# A minibinder for an anti-sigma factor antagonist

Our target is an anti-sigma factor antagonist from Geodermatophilaceae.

Target sequence: MTIISPGPTDDLLRVETHAVDGAARLVLSGEVDCSTAPQLRRALDAAFADGSRSVTVDLEAVTFLDSAGLSTLAIAHRTAVGTGVRLRVLVGTRAVARALQVTGLWELLAVEQVERRAGAGAA

Starting binder: SNMTVPELERRLASLERQSKAATVSFLDQLAAARASGKASQDDVNQIIRDFEDYLGSLLQRRSRVDAALAQ

Every structure and every shift in binding here comes from prediction, with nothing measured in the lab.

## The face around the target's S71 and I75

We begin with two mutations, L30→K in the binder's first helix and E52→R in its second. L30 only grazes the target's I75, while E52 lies against the target's A68 and S71, with a hydrogen bond to S71 and a backbone hydrogen bond to S67. Predicted affinity falls sharply, and the binder cannot be placed reliably. Reversing the charge at the well-connected position 52 is the likelier cause, though we cannot separate the two.

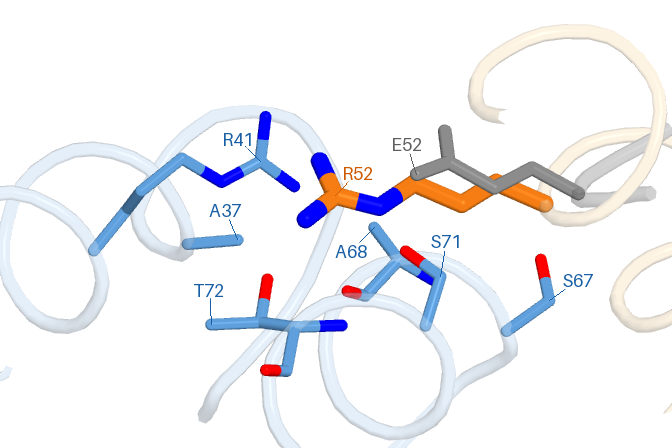
E52→R, overlaid on the earlier pose, with the old side chain gray, the new one orange and target residues, including R41, S67 and S71, blue. The close-ups each come from a single predicted structure, whose polar contacts are dashed; the text counts only contacts that most of the models share.

Trial 2 makes F51→M in the second helix, where the ring rests against the target's S71. This variant ranks far worse than the start, with no dependable binding geometry. A flexible methionine probably cannot supply the ring's broad, rigid surface.

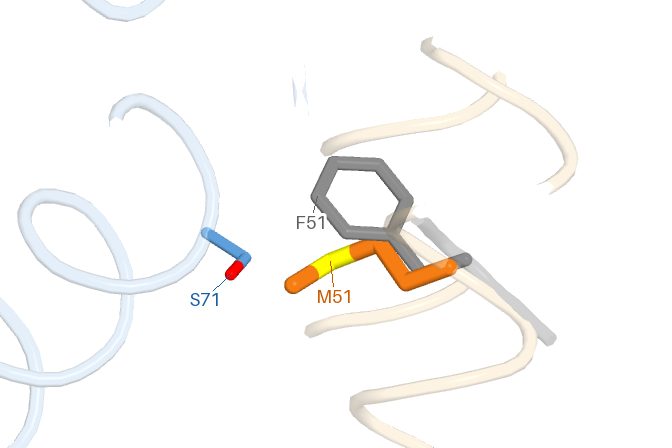
F51→M beside the target's S71, overlaid on the earlier pose.

The first helix has its own phenylalanine, which covers the target's A74 and I75. Trial 3 changes it, F26→L, and is strongly disfavored by the calculation. No clear pose emerges. Leucine is hydrophobic too, so size and shape seem to matter here.

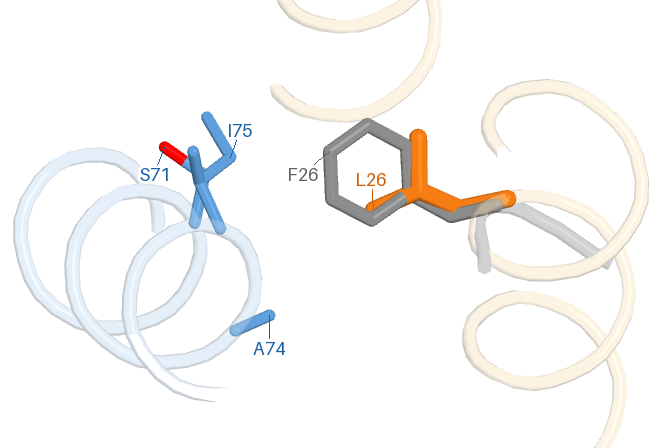
F26→L near the target's S71, A74 and I75, overlaid on the earlier pose.

In trial 4 we have E52→S, at the hydrogen-bonding glutamate, and L59→F, farther along the second helix, where leucine brushes the target's D66, S67, L70 and V102. Predicted affinity is much lower, and the placement is uncertain. Serine may be too short, phenylalanine too bulky, or both.

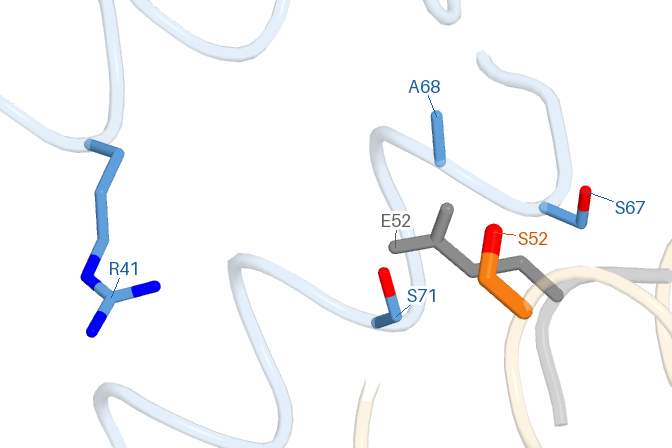
E52→S with the target's R41, S67, A68 and S71.

## Around the target's V102 and T103

Trial 5 pairs E16→A with A31→Y, both in the first helix. E16 forms a salt bridge with the target's R98 and touches its V102, while A31 has no steady partner. The pair ranks worse. A16 only skims the target's Q101, V102 and G104, and Y31 leans on its R78.

Other contacts shift too. The binder's D28 gains a salt bridge to R78, its S19 a hydrogen bond to the backbone of T103, and its L30 contact with I75. But the binder's K20 leaves V102 and T103, and its F26 leaves A74. The losses apparently outweigh the gains.

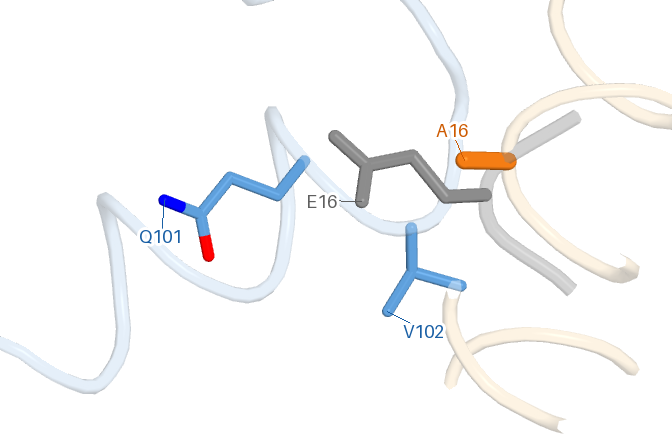
E16→A near the target's Q101 and V102, with the old binder overlaid on the new pose.

Trial 6 is S19→N, at a small first-helix residue tucked against the target's T103. The variant is predicted to bind far worse and has no trustworthy pose. There may simply be too little room for an amide.

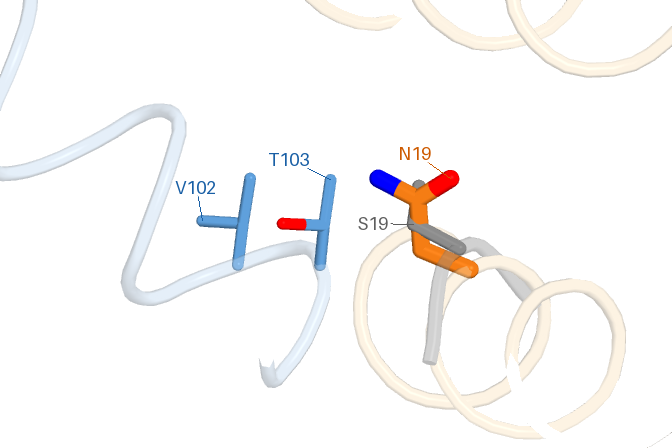
S19→N by the target's V102 and T103, overlaid on the earlier pose.

Across on the second helix, trial 7 combines I48→L and L55→N. I48 contacts the target's I75, and L55 sits among its S67, L70 and T103. Predicted affinity falls steeply, leaving no reliable contacts to inspect. A polar amide in leucine's place is plausibly costly, although the altered branching at 48 could contribute.

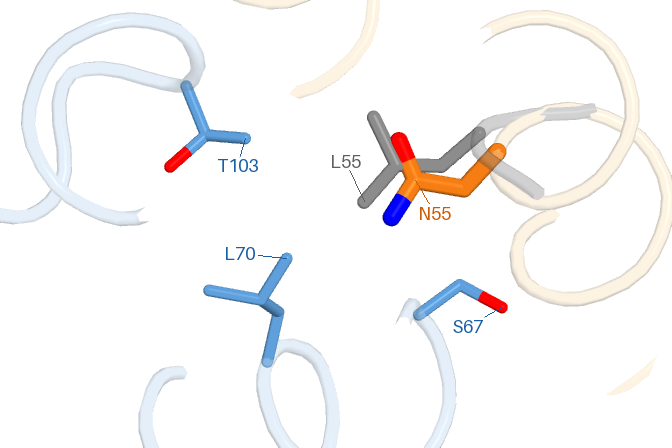
L55→N among the target's S67, L70 and T103, overlaid on the earlier pose.

Trial 8 makes K20→I, where the first-helix lysine lies along the target's V102 and T103. The calculation strongly disfavors it and leaves the pose unresolved. Lysine's long, flexible chain may follow this surface in a way that branched isoleucine cannot.

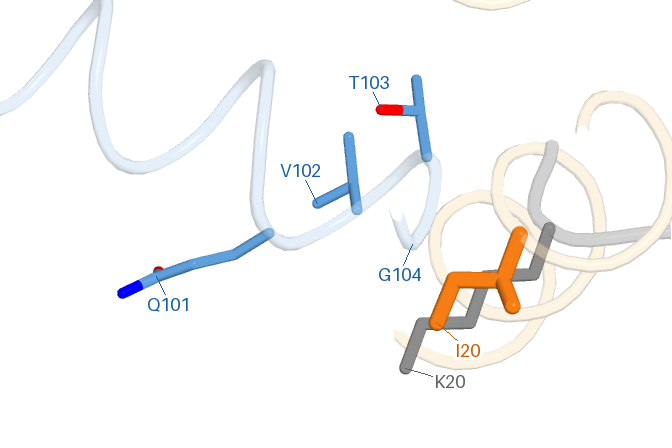
K20→I alongside target residues Q101 to G104, overlaid on the earlier pose.

## The second helix and its neighbors

Trial 9 brings F26→H, at the ring over the target's A74 and I75, together with E52→L, at the glutamate bonded to its S71. The result ranks far worse, without a credible pose. Histidine makes a hydrophobic contact more polar, and leucine has no side-chain hydrogen bond to offer. Either could be responsible.

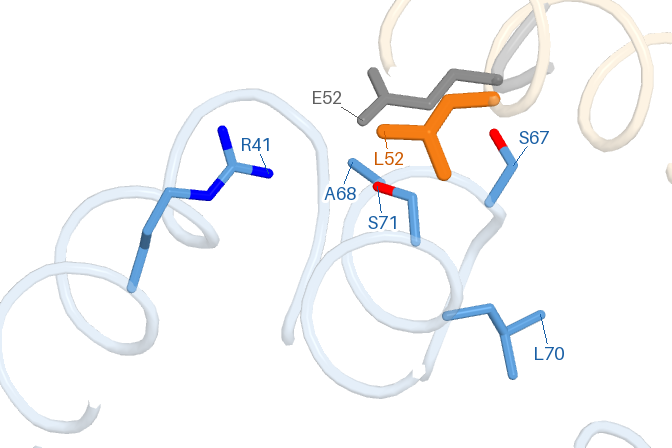
E52→L near the target's R41, S67 and S71, overlaid on the earlier pose.

With trial 10 we shorten one side chain, L55→V, facing the target's S67, L70 and T103. Predicted affinity is far lower, and the binder's position is unclear. Valine keeps the hydrophobic character, so leucine's reach, or its greater preference for a helix, probably counts.

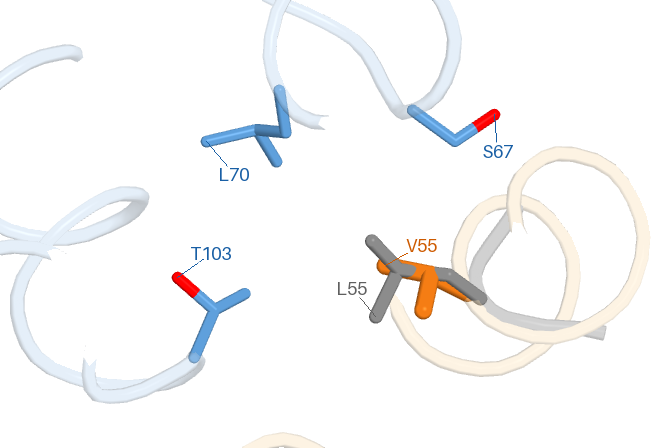
L55→V facing the target's S67, L70 and T103, overlaid on the earlier pose.

Trial 11 reverses two charges with E52→K and R62→E. E52 holds the target's S67 and S71, while R62 touches its V102 and sits near the similarly charged R98. This design is predicted to bind much worse and cannot be placed with confidence. Any relief of repulsion at 62 may be swamped by losing E52, but neither mutation is tested alone.

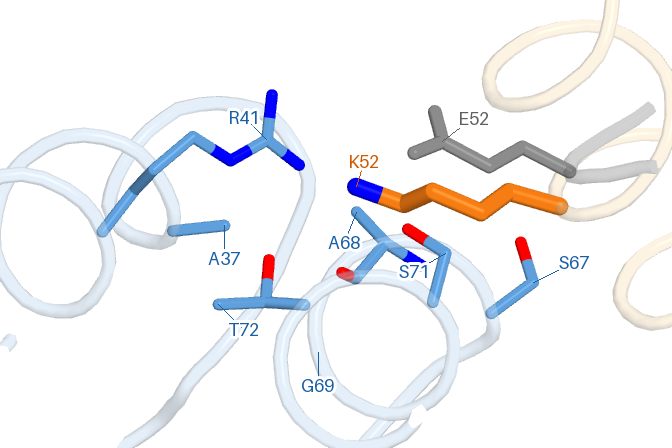
E52→K near the target's R41, S67, A68 and S71, overlaid on the earlier pose.

Trial 12 makes R64→E near the end of the second helix, where arginine has no lasting contact with the target. Predicted affinity rises, and this becomes the best design so far, so we carry E64 forward. The glutamate has no steady partner either, and the binder's S19 loses its contact with the target's T103. The contacts do not explain the gain, though a longer-range charge effect is possible.

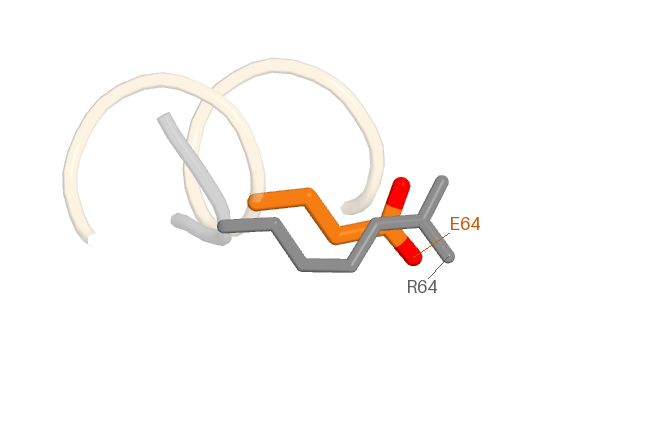
R64→E, with no target residue near enough to draw.

On that background, trial 13 makes L59→V, at a leucine now resting against the target's S67. It ranks far worse than the best design so far and yields no reliable pose. Valine may be too short, or less comfortable in the helix.

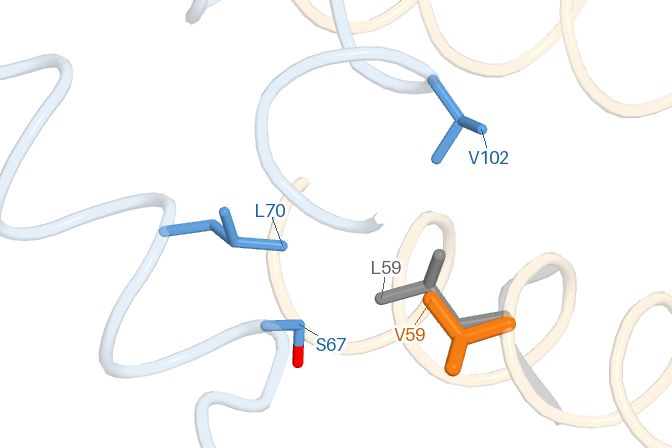
L59→V with the target's S67, L70 and V102.

Trial 14 changes position 52 alone, E52→N, where glutamate meets the target's S67, A68 and S71. We see a large fall in predicted affinity and an uncertain placement. Asparagine can form hydrogen bonds, so glutamate's length or charge appears important. That fits all the earlier paired mutations here.

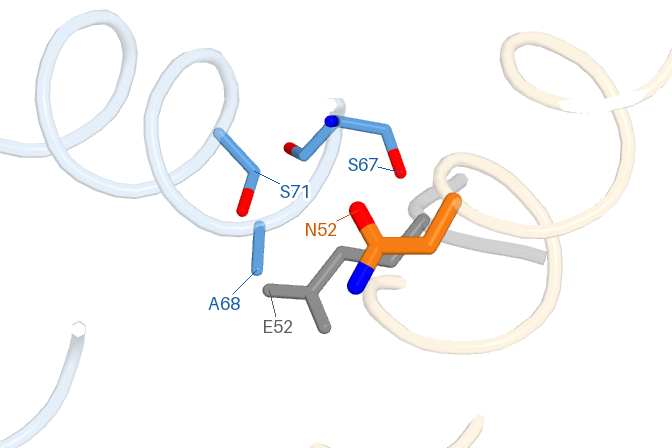
E52→N with the target's S67, A68 and S71.

## The flanks, near the target's L105, R78 and R98

Trial 15 makes T23→V and R34→E in the first helix. T23 hydrogen-bonds to the backbone of the target's T103 and touches its L105, while R34 just reaches its R78. The pair is favored by the calculation, and both mutations join E64 in the best design so far.

V23 gives up the hydrogen bond but nestles against T103 and L105, and E34 forms a salt bridge with R78. The binder's S19 regains contact with T103, and its L30 now meets R78. Turning repulsion into attraction could help, as could the hydrophobic fit of valine, but we cannot divide the credit.

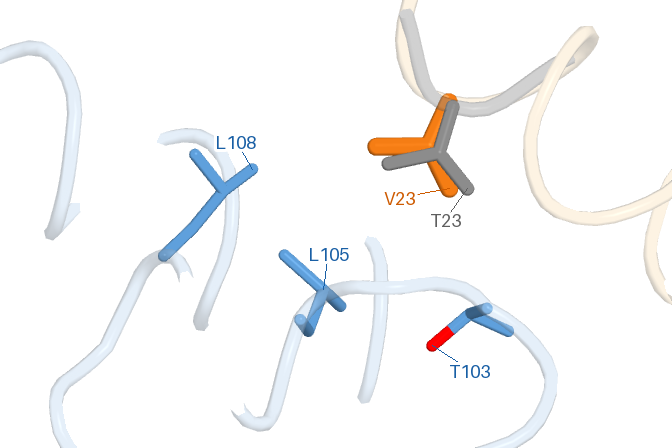
T23→V with the target's T103, L105 and L108.

Next, trial 16 combines K20→M and G56→L. K20 now runs along the target's V102, T103 and G104, and G56, in the second helix, lightly touches its S67. Predicted affinity is much lower, with no convincing pose. Leucine may crowd a close approach that glycine allows, or lysine may be missed, as it seemed to be with isoleucine.

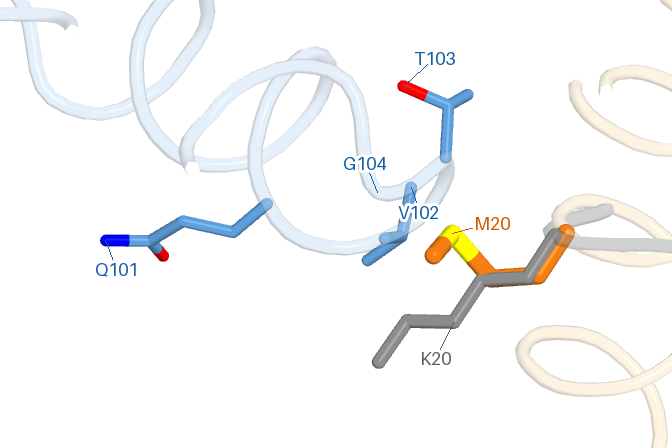
K20→M alongside target residues Q101 to G104, overlaid on the earlier pose.

Trial 17 is L59→Y. In the best design so far, this leucine makes only glancing contact with the target's S67, L70 and V102. The variant ranks far worse, even though tyrosine presses against the target's L70 and A99. Those contacts do not account for the result. Perhaps the large polar ring disturbs the surrounding fit.

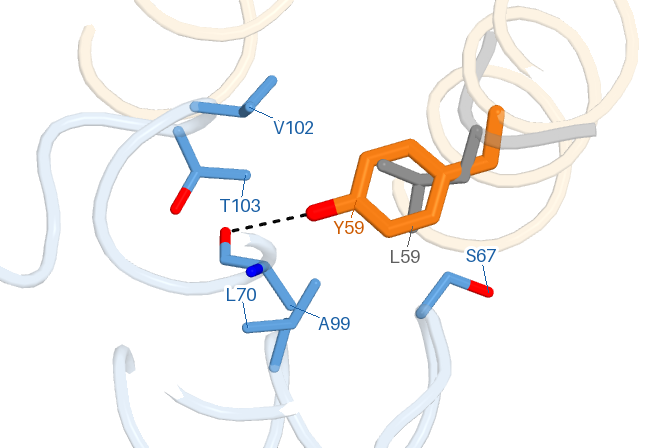
L59→Y with the target's S67, L70, A99, V102 and T103.

Trial 18 takes the same L59→Y and adds I48→V, trimming the residue that meets the target's I75. The combination is strongly disfavored. V48 only grazes the target's S71 and I75, and Y59 has no steady contact. Looser packing at 48 may hurt, but tyrosine alone already produces a large predicted loss.

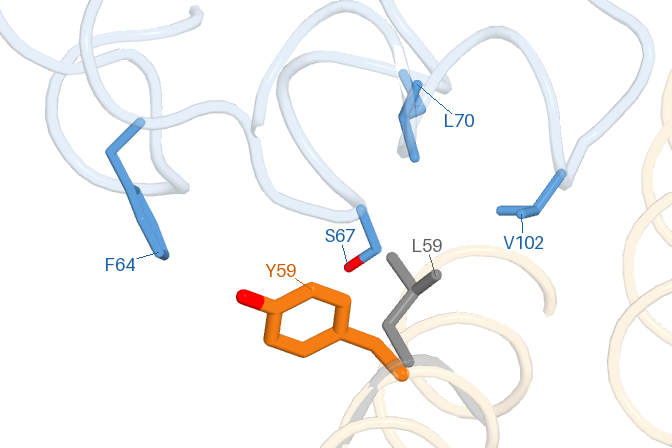
L59→Y with the target's F64, S67, L70 and V102.

Trial 19 makes A31→G and R62→K. A31 lies at the fringe of the target's R78, and R62 contacts its R98 and V102. Predicted affinity is essentially unchanged, so neither mutation is kept. G31 remains marginal, while K62 keeps the V102 contact and the like charge near R98. The binder's E16 gains a salt bridge to R98, and its E52 loses packing against S67. These small shifts may cancel.

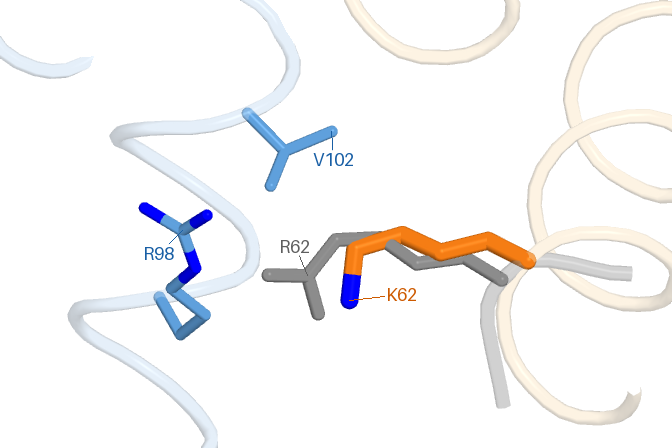
R62→K with the target's R98 and V102.

## The whole interface

The best design overall comes from trial 15. It carries T23→V, R34→E and R64→E, and is predicted to bind far better than the start.

Final binder: SNMTVPELERRLASLERQSKAAVVSFLDQLAAAEASGKASQDDVNQIIRDFEDYLGSLLQRRSEVDAALAQ

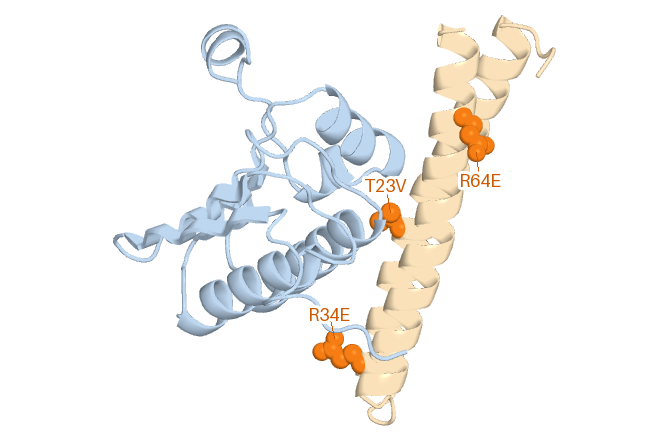
The final complex, with the target pale blue, the binder pale orange and the side chains that differ from the start as orange spheres.

So what does this target want? The predictions favor a closely fitted hydrophobic center on the binder: phenylalanines at 26 and 51 over the target's S71, A74 and I75 region, isoleucine at 48 against its I75, and leucine at 55 reaching its L70 and T103. Beside the target's V102 and T103, they favor a small serine at binder position 19 and a long lysine at 20.

They also favor glutamate at binder position 52, which in the final model hydrogen-bonds to the target's S71 and forms a salt bridge with its R41. Valine at 23, against the target's L105, and glutamate at 34, opposite its R78, are favored as a pair. Glutamate at 64 helps the ranking without any steady contact.

The predictions argue against replacing either aromatic ring, shortening L55, enlarging S19, or giving up K20 or E52. They also favor leaving leucine at 59, where both smaller and larger replacements rank far worse, however light its contacts look.